The target is the bacterial mRNA interferase MazF.

Target sequence: MYQPGDVVLVPFPFSDLETVKKRPVLVLHCADHHGDVACLAVTSSPQHQQSVPLHEESFIDGKLPKPSWVRYGKIYTLNESIMVGRFGSLQKSVFEKVRMRFCEHFGCWEG

Starting binder sequence: MSEEERILEEAVELDRKYLREEGSPDSAEQYAIRRLQLITRLAELAEERGMSPEDAREYANDKINNEVTFRRFFGR

The predicted pose of the binder on its target:
Amino acid sequence: MYQPGDVVLVPFPFSDLETVKKRPVLVLHCADHHGDVACLAVTSSPQHQQSVPLHEESFIDGKLPKPSWVRYGKIYTLNESIMVGRFGSLQKSVFEKVRMRFCEHFGCWEG
Amino acid sequence: MSEEERILEEAVELDRKYLREEGSPDSAEQYAIRRLQLITRLAELAEERGMSPEDAREYANDKINNEVTFRRFFGR
């Protein structure tokens, strides 16, 4: 079971449907009773609006192989059964910064 | 309500219906088809309001994914 703050690897099909690439996502909310997890997109593409950079120091443990950004304006529902591993977990301060930016953007502490 | 708001509410209701019917392969396929139709409708609205086709598709995907996931985990 994955926890909020975990950066996990998920398979994601490309347009050709014969190639599946694995992508990192940040777990924002633990699984519900359906096994579904709220996740934020993580990308190695720089110059993002609504993003928080991740450095090696951003992790309690583990790391990502490339410089990366959490895109806190793009959220997904993903089932934990498709998650194939964990890169690591963010420092509490970094995860709380992401959560604050996410909640500023979407308004989640009011309801 | 606006047509965009209707599309977003329909996407949320589609998600709720899927949860009530969970586990069926036929239900999963029908959900995926209908969700794609909603994304397409919203992208068409965005194009009518002046977005490029590429920007409109990204907008529609993001709006629907965001609305459905936020409402399920963080909203009412």

All structures and binding effects described here are computed predictions, not experimental measurements.

## Mutant 1

The starting design is the first lead, and it receives E58D, F70I, F73T and F74T, all in helix 3. Binder E58 forms a salt bridge with target K74, while the phenylalanines cover a largely hydrophobic target patch that includes L28, A38, F102 and F106.

Predicted affinity falls sharply, and no reliable binding pose emerges. Smaller side chains probably leave the patch poorly filled, although no single mutation can be blamed.

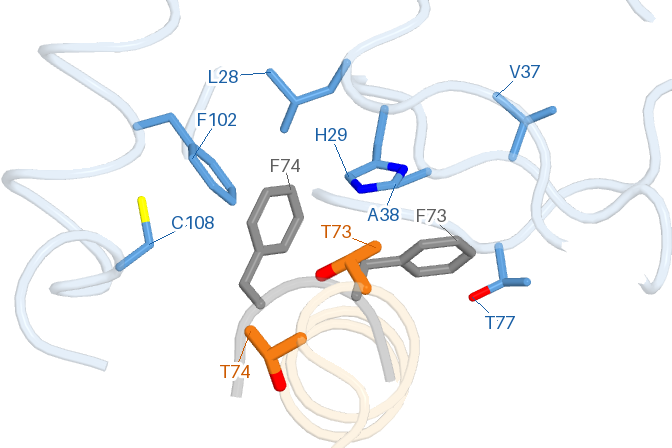
F73T and F74T overlaid on the lead's pose, with old side chains gray, new ones orange and target residues, including L28, A38 and F102, blue. Dashes in these pictures mark polar contacts in a single prediction; the discussion ignores those that don't recur across predictions.

## Mutant 2

This mutant combines E22N, E58L, D62Q and F74V. Binder loop residue E22 hydrogen-bonds to target H34, binder E58 and D62 pair with target K74, and binder F74 rests against target L28, H29 and F102.

It is predicted to bind far more weakly and cannot be placed with confidence. Losing both acidic partners of the lysine along with an aromatic ring is a plausible cause.

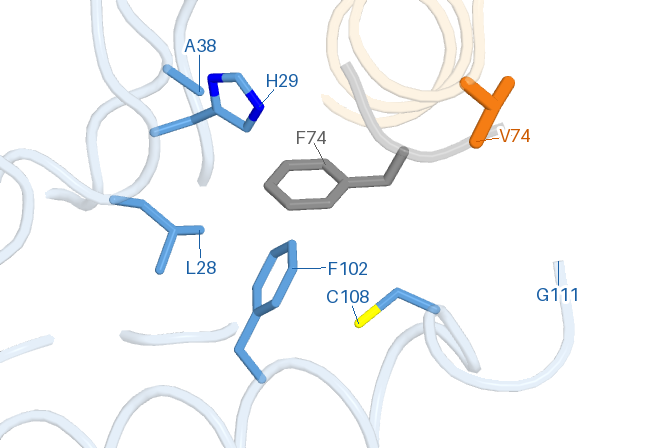
F74V overlaid on the lead's pose, near target L28, H29 and F102.

## Mutant 3

Next come L19R, E58P and F73V. In binder helix 1, L19 touches target H34. Binder E58 pairs with target K74, and binder F73 lies among target H29, D32, D36, V37, A38 and T77.

The result is a large drop in predicted affinity, with no dependable pose. Valine probably cannot span the ring's site, and proline may distort helix 3.

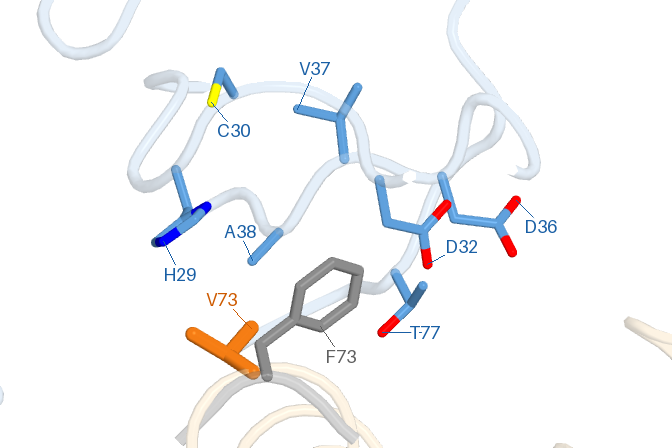
F73V with target H29, D36, V37 and A38.

## Mutant 4

The mutations are L19Y, F70I and F74Y. Binder L19 contacts target H34, binder F70 meets target F102, F106 and C108, and binder F74 meets target L28, H29 and F102.

Predicted affinity is about the same, so the current lead stays. Binder Y19 adds a hydrogen bond to target D36, binder I70 touches target I75, F102 and F106, and binder Y74 lies against target L28, F102 and C108. Keeping a hydrophobic side chain at position 70 and a ring at 74 seems to preserve enough packing.

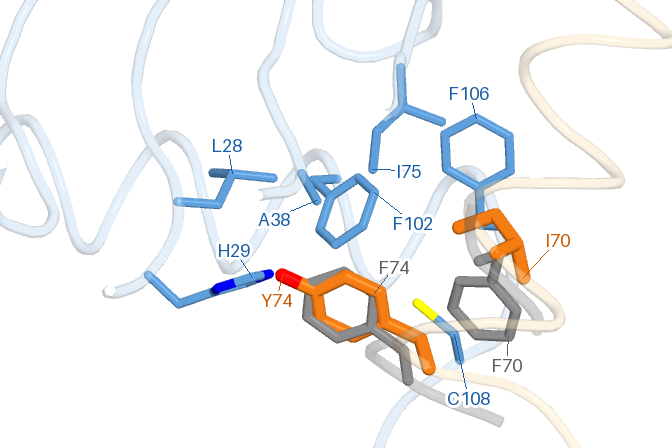
F74Y and F70I with target L28, I75, F102 and F106.

## Mutant 5

Here L19F and E22P alter the binder residues touching target H34, while F73N replaces the ring beside target H29, V37 and A38.

The mutant is predicted to bind much more weakly, and its pose is uncertain. A small polar amide is probably a poor substitute for the ring, though the other mutations may contribute.

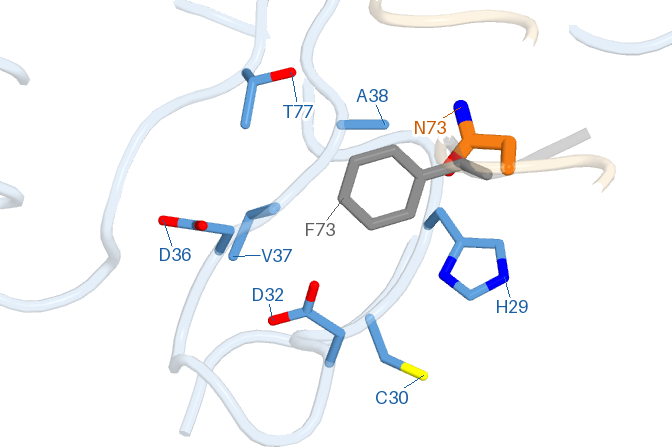
F73N overlaid on the lead's pose, near target H29, V37 and A38.

## Mutant 6

E58K and D62E change the binder's salt-bridge partners for target K74. They come with R76E at the binder's tail, where the arginine only grazes target G111.

Predicted affinity hardly moves, and the current lead is kept. Binder K58 brushes target D16, binder E62 touches target K74 without a salt bridge, and binder E76 has no lasting contact. Binder R72 and F73 also lose target D32, and binder F74 loses target H29. The salt bridges to the lysine therefore appear dispensable.

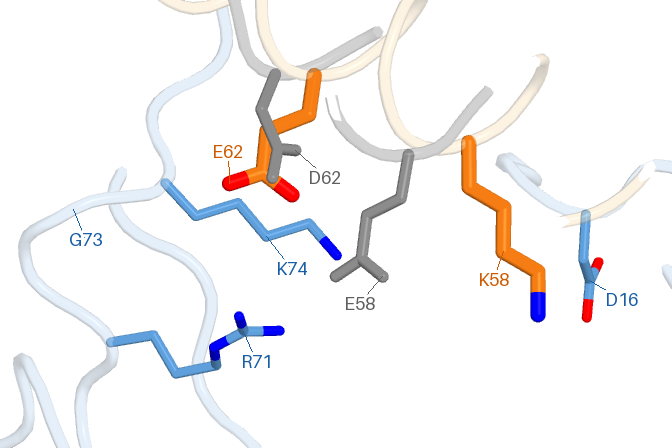
D62E and E58K with target D16 and K74.

## Mutant 7

This mutant carries E22D, R72F and F73Q. Binder E22 hydrogen-bonds to target H34, binder R72 in helix 3 forms salt bridges with target D32 and D36, and binder F73 packs alongside.

Predicted affinity falls steeply, leaving no trustworthy pose. Removing a complementary charge together with the neighboring ring likely undermines this end of the helix.

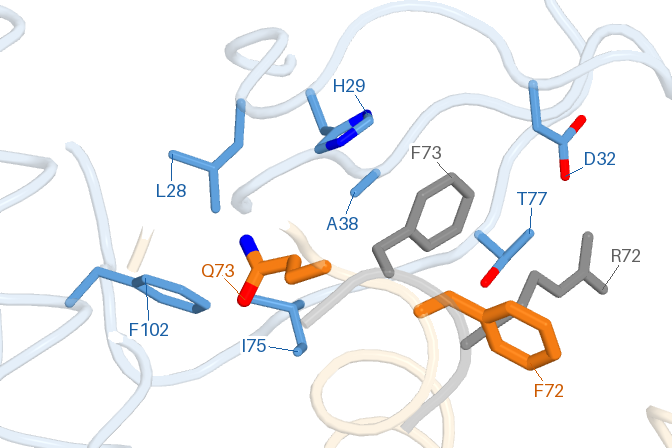
F73Q and R72F overlaid on the lead's pose, near target H29, D32 and A38.

## Mutant 8

T69S, R72N and R76N are tested together. In helix 3, binder T69 nestles against target A38, I75 and Y76 and hydrogen-bonds to target T77. Binder R72 pairs with target D32 and D36, and binder R76 skims target G111.

The mutant is predicted to bind far more weakly, with no settled placement. Serine keeps the hydroxyl but lacks threonine's methyl group, and asparagine cannot form salt bridges. Either loss could matter.

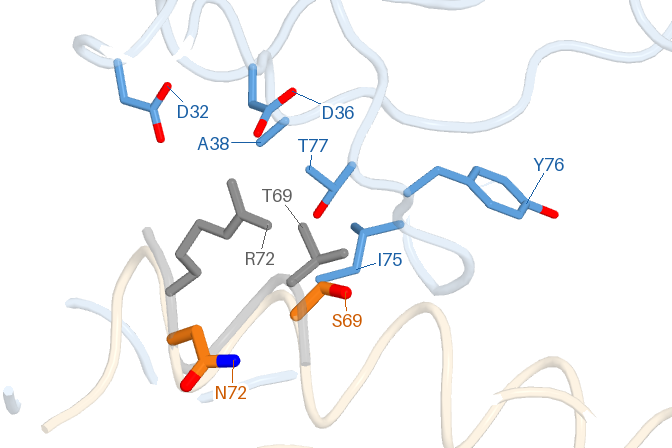
T69S and R72N overlaid on the lead's pose, near target D32, D36 and T77.

## Mutant 9

L19M, F70Y and F74V revisit the positions of mutant 4. The binder's leucine touches target H34, and its two rings share target F102.

Predicted affinity drops a long way, and the pose is unresolved. The contrast with mutant 4 suggests that position 74 needs a large side chain, but the new hydroxyl at position 70 could also suit its nonpolar surroundings poorly.

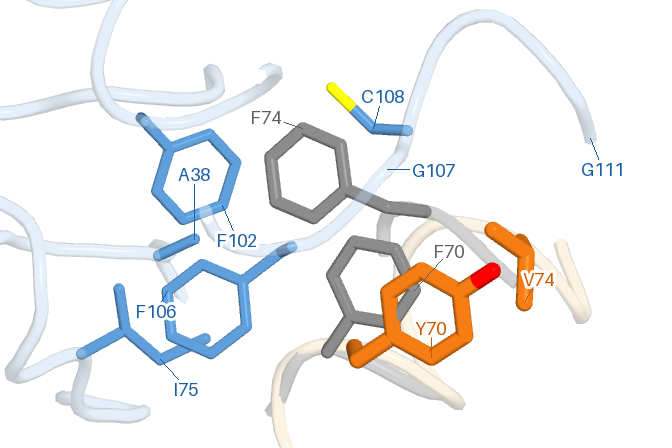
F74V and F70Y overlaid on the lead's pose, near target F102, F106 and C108.

## Mutant 10

D62E, N66V and F73S all lie in helix 3. Binder D62 pairs with target K74, binder N66 hydrogen-bonds to the backbone of target G73 and I75, and binder F73 covers target V37 and A38.

This mutant is predicted to bind much more weakly and has no reliable pose. Because D62E is tolerated in mutant 6, suspicion falls on the lost ring and on valine, whose side chain cannot make hydrogen bonds.

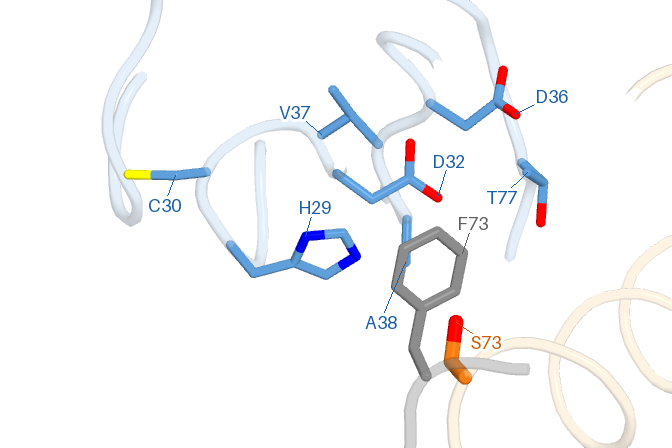
F73S with target H29, V37, A38 and T77.

## Mutant 11

The mutations are L19V, K63R, N65S and F74W. Binder L19 touches target H34. In helix 3, binder K63 has no stable contact, binder N65 leans on target Y76, and binder F74 meets target L28, H29 and F102.

Predicted affinity rises, and this becomes the current lead, with all four mutations carried forward. Binder W74 keeps the old ring's partners and adds target A38, I75 and C108. Binder S65 hydrogen-bonds to the backbone of target I75, the backbone of binder V19 bonds to target H34, and binder R63 stays unengaged.

Broader packing and new hydrogen bonds may together outweigh the losses: binder E22 gives up its bond to target H34, and binder F73 parts from target D32 and T77.

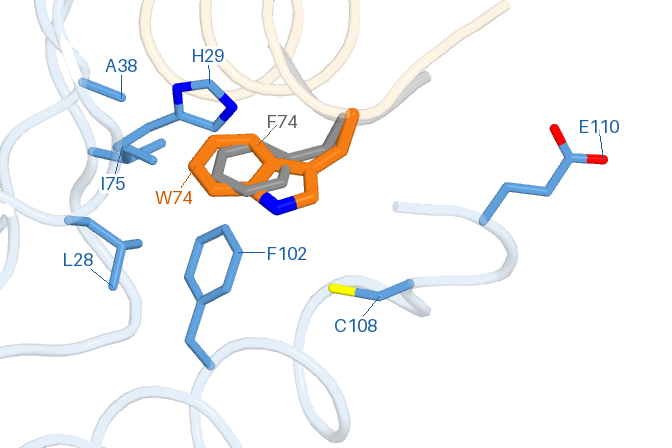
F74W with target L28, H29, A38, I75, F102 and C108.

## Mutant 12

G23P lies in a binder loop, A28R in helix 2 and N61F in helix 3. None of the original residues touches the target consistently.

The mutant is predicted to bind more tightly and becomes the current lead, keeping all three mutations. Binder F61 packs against target F12 and Y76, binder P23 meets target H33 and H34, and binder R28 makes no steady contact. Binder Y18 and V19 also gain backbone hydrogen bonds to target H34 and H33, respectively. The new ring probably buries more aromatic surface, while proline may steady the loop.

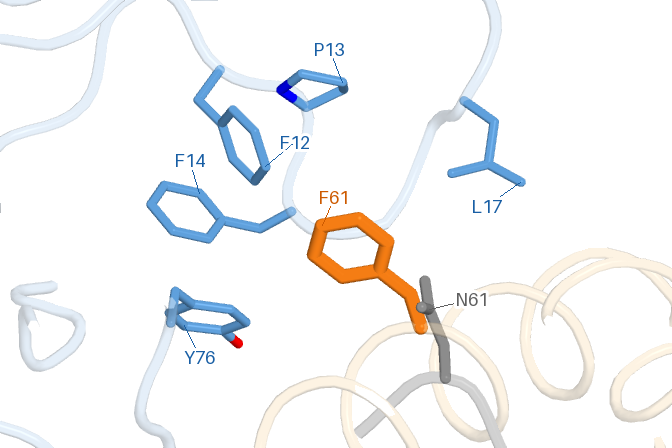
N61F with target F12, P13 and Y76.

## Mutant 13

R41E, F73W and W74F come next. Binder R41 in helix 2 has no regular target partner, binder F73 touches target H29, V37 and A38, and binder W74 fills the site around target L28, I75 and F102.

Predicted affinity falls. Binder W73 reaches target D32 and D36 and hydrogen-bonds to target T77, but binder F74 lacks the contacts with target H29 and I75. Binder Y18 and V19 also lose hold of the target histidines. Extra bulk at position 73 may shift the binder, so a local gain can carry a distant cost.

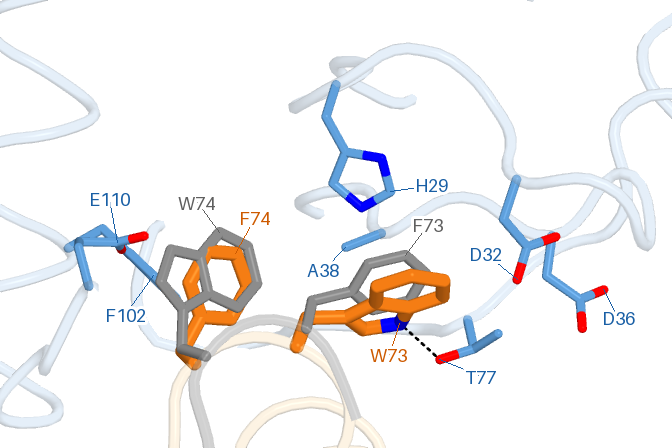
F73W and W74F with target H29, D32, T77 and F102.

## Mutant 14

This mutant combines E10M, V19L, F61N and W74F. In helix 1, binder E10 has no lasting contact, and the backbone of binder V19 bonds to target H33. Binder F61 touches target F12 and Y76, while binder W74 has partners including target A38 and C108.

It is predicted to bind more weakly. Binder M10 remains unengaged and L19 keeps the backbone bond, but binder N61 only grazes target F14, and binder F74 misses target A38 and C108. Reduced aromatic packing is the likely cost.

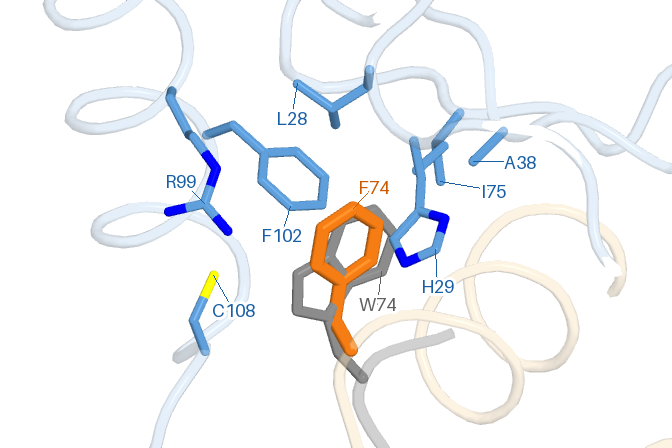
W74F with target L28, A38, F102 and C108.

## Mutant 15

The mutations are P23A, R72K and W74Y. Binder P23 rests on target H33 and H34, binder R72 pairs with target D32 and D36, and binder W74 occupies the hydrophobic patch.

Predicted affinity falls sharply, and no convincing pose is available to explain why. Tyrosine at position 74 is tolerated in mutant 4, so one possibility is that lysine cannot bridge both aspartates as arginine's broad guanidinium group does.

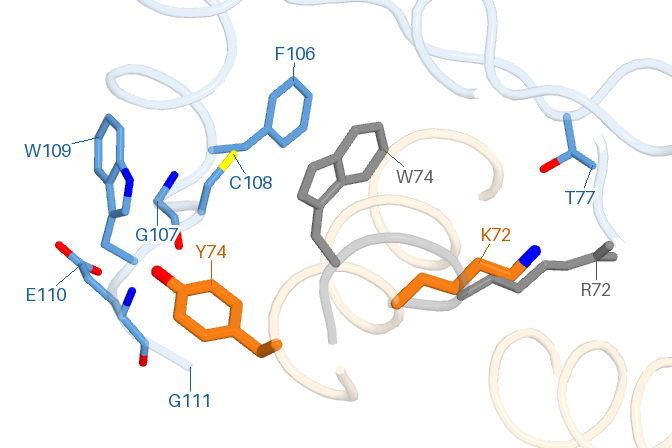
W74Y and R72K overlaid on the lead's pose, with target T77, F106 and C108.

## Mutant 16

E58R, F61N and S65N run along helix 3. Binder E58 pairs with target K74, binder F61 touches target F12 and Y76, and binder S65 bonds to the backbone of target I75.

The mutant is predicted to bind more weakly. Binder R58 and N61 find no steady partners, binder N65 only skims target I75 and Y76, and binder D62 loses a hydrogen bond to target Y76. Since mutant 6 tolerates a positive charge at position 58, the losses around that tyrosine are the likelier cause.

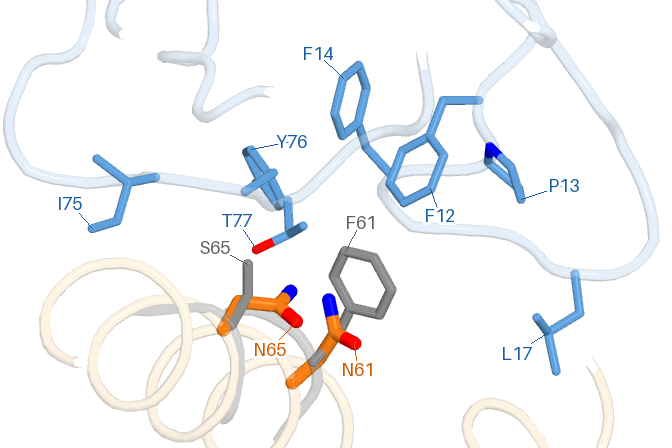
F61N and S65N with target F12, I75 and Y76.

## Mutant 17

P23G, Q30E and W74F are made together. Binder P23 touches target H33 and H34, binder Q30 in helix 2 has no stable contact, and binder W74 sits in the hydrophobic patch.

Predicted affinity is essentially unchanged, and the current lead stands. Binder F74 retains all of tryptophan's partners except target A38. Binder G23 brushes target H34, binder E30 stays unengaged, and binder F61 loses target F12. Neither the proline nor the tryptophan seems essential, which points toward F61N as the main liability in mutant 14.

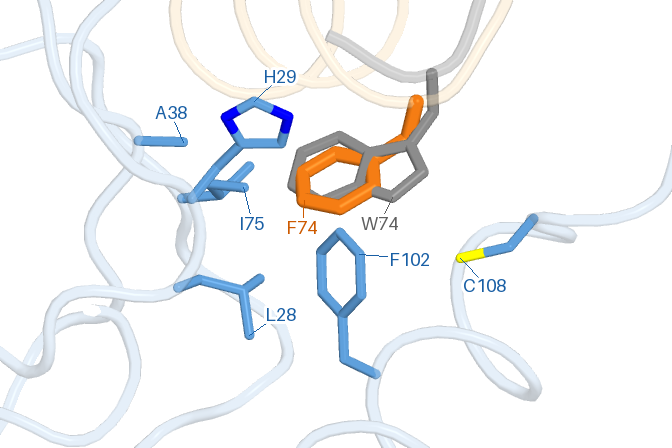
W74F with target L28, H29, I75, F102 and C108.

## The resulting design

The best design is mutant 12, which is predicted to bind far more tightly than the start. It carries L19V, G23P, A28R, N61F, K63R, N65S and F74W, and its interface is modelled with confidence.

Final sequence: MSEEERILEEAVELDRKYVREEPSPDSREQYAIRRLQLITRLAELAEERGMSPEDAREYAFDRISNEVTFRRFWGR

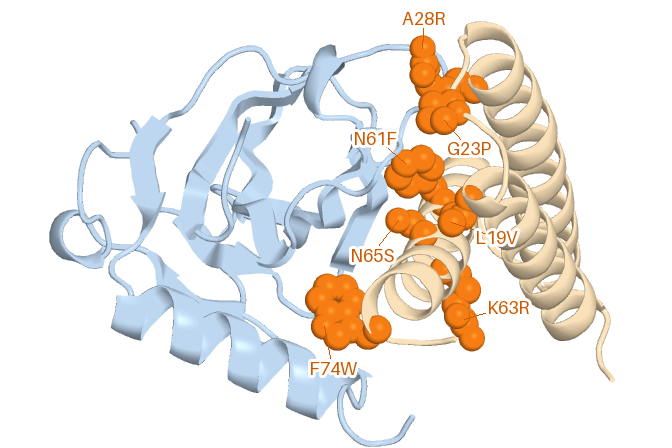
The whole final complex, with the target pale blue, the binder pale orange and side chains that differ from the start as orange spheres.

## What MazF wants from a binder

The predictions favor a helix that lays large hydrophobic side chains across target L28, A38, I75, F102 and F106. On the binder, that means phenylalanine at 73, an aromatic ring at 74, and phenylalanine or perhaps isoleucine at 70. A phenylalanine at 61 extends the interface beside target Y76.

Around this core, the favored design uses binder S65, N66 and T69 to hydrogen-bond to the target backbone, and binder R72 to pair with target D32 and D36. The salt bridges to target K74 and the binder side chains at 19 and 23 appear more forgiving.

The predictions argue against small side chains at binder positions 73 and 74, a polar amide at 73, replacing R72, and giving up the ring at 61. Each preference is inferred from mutations made in combination.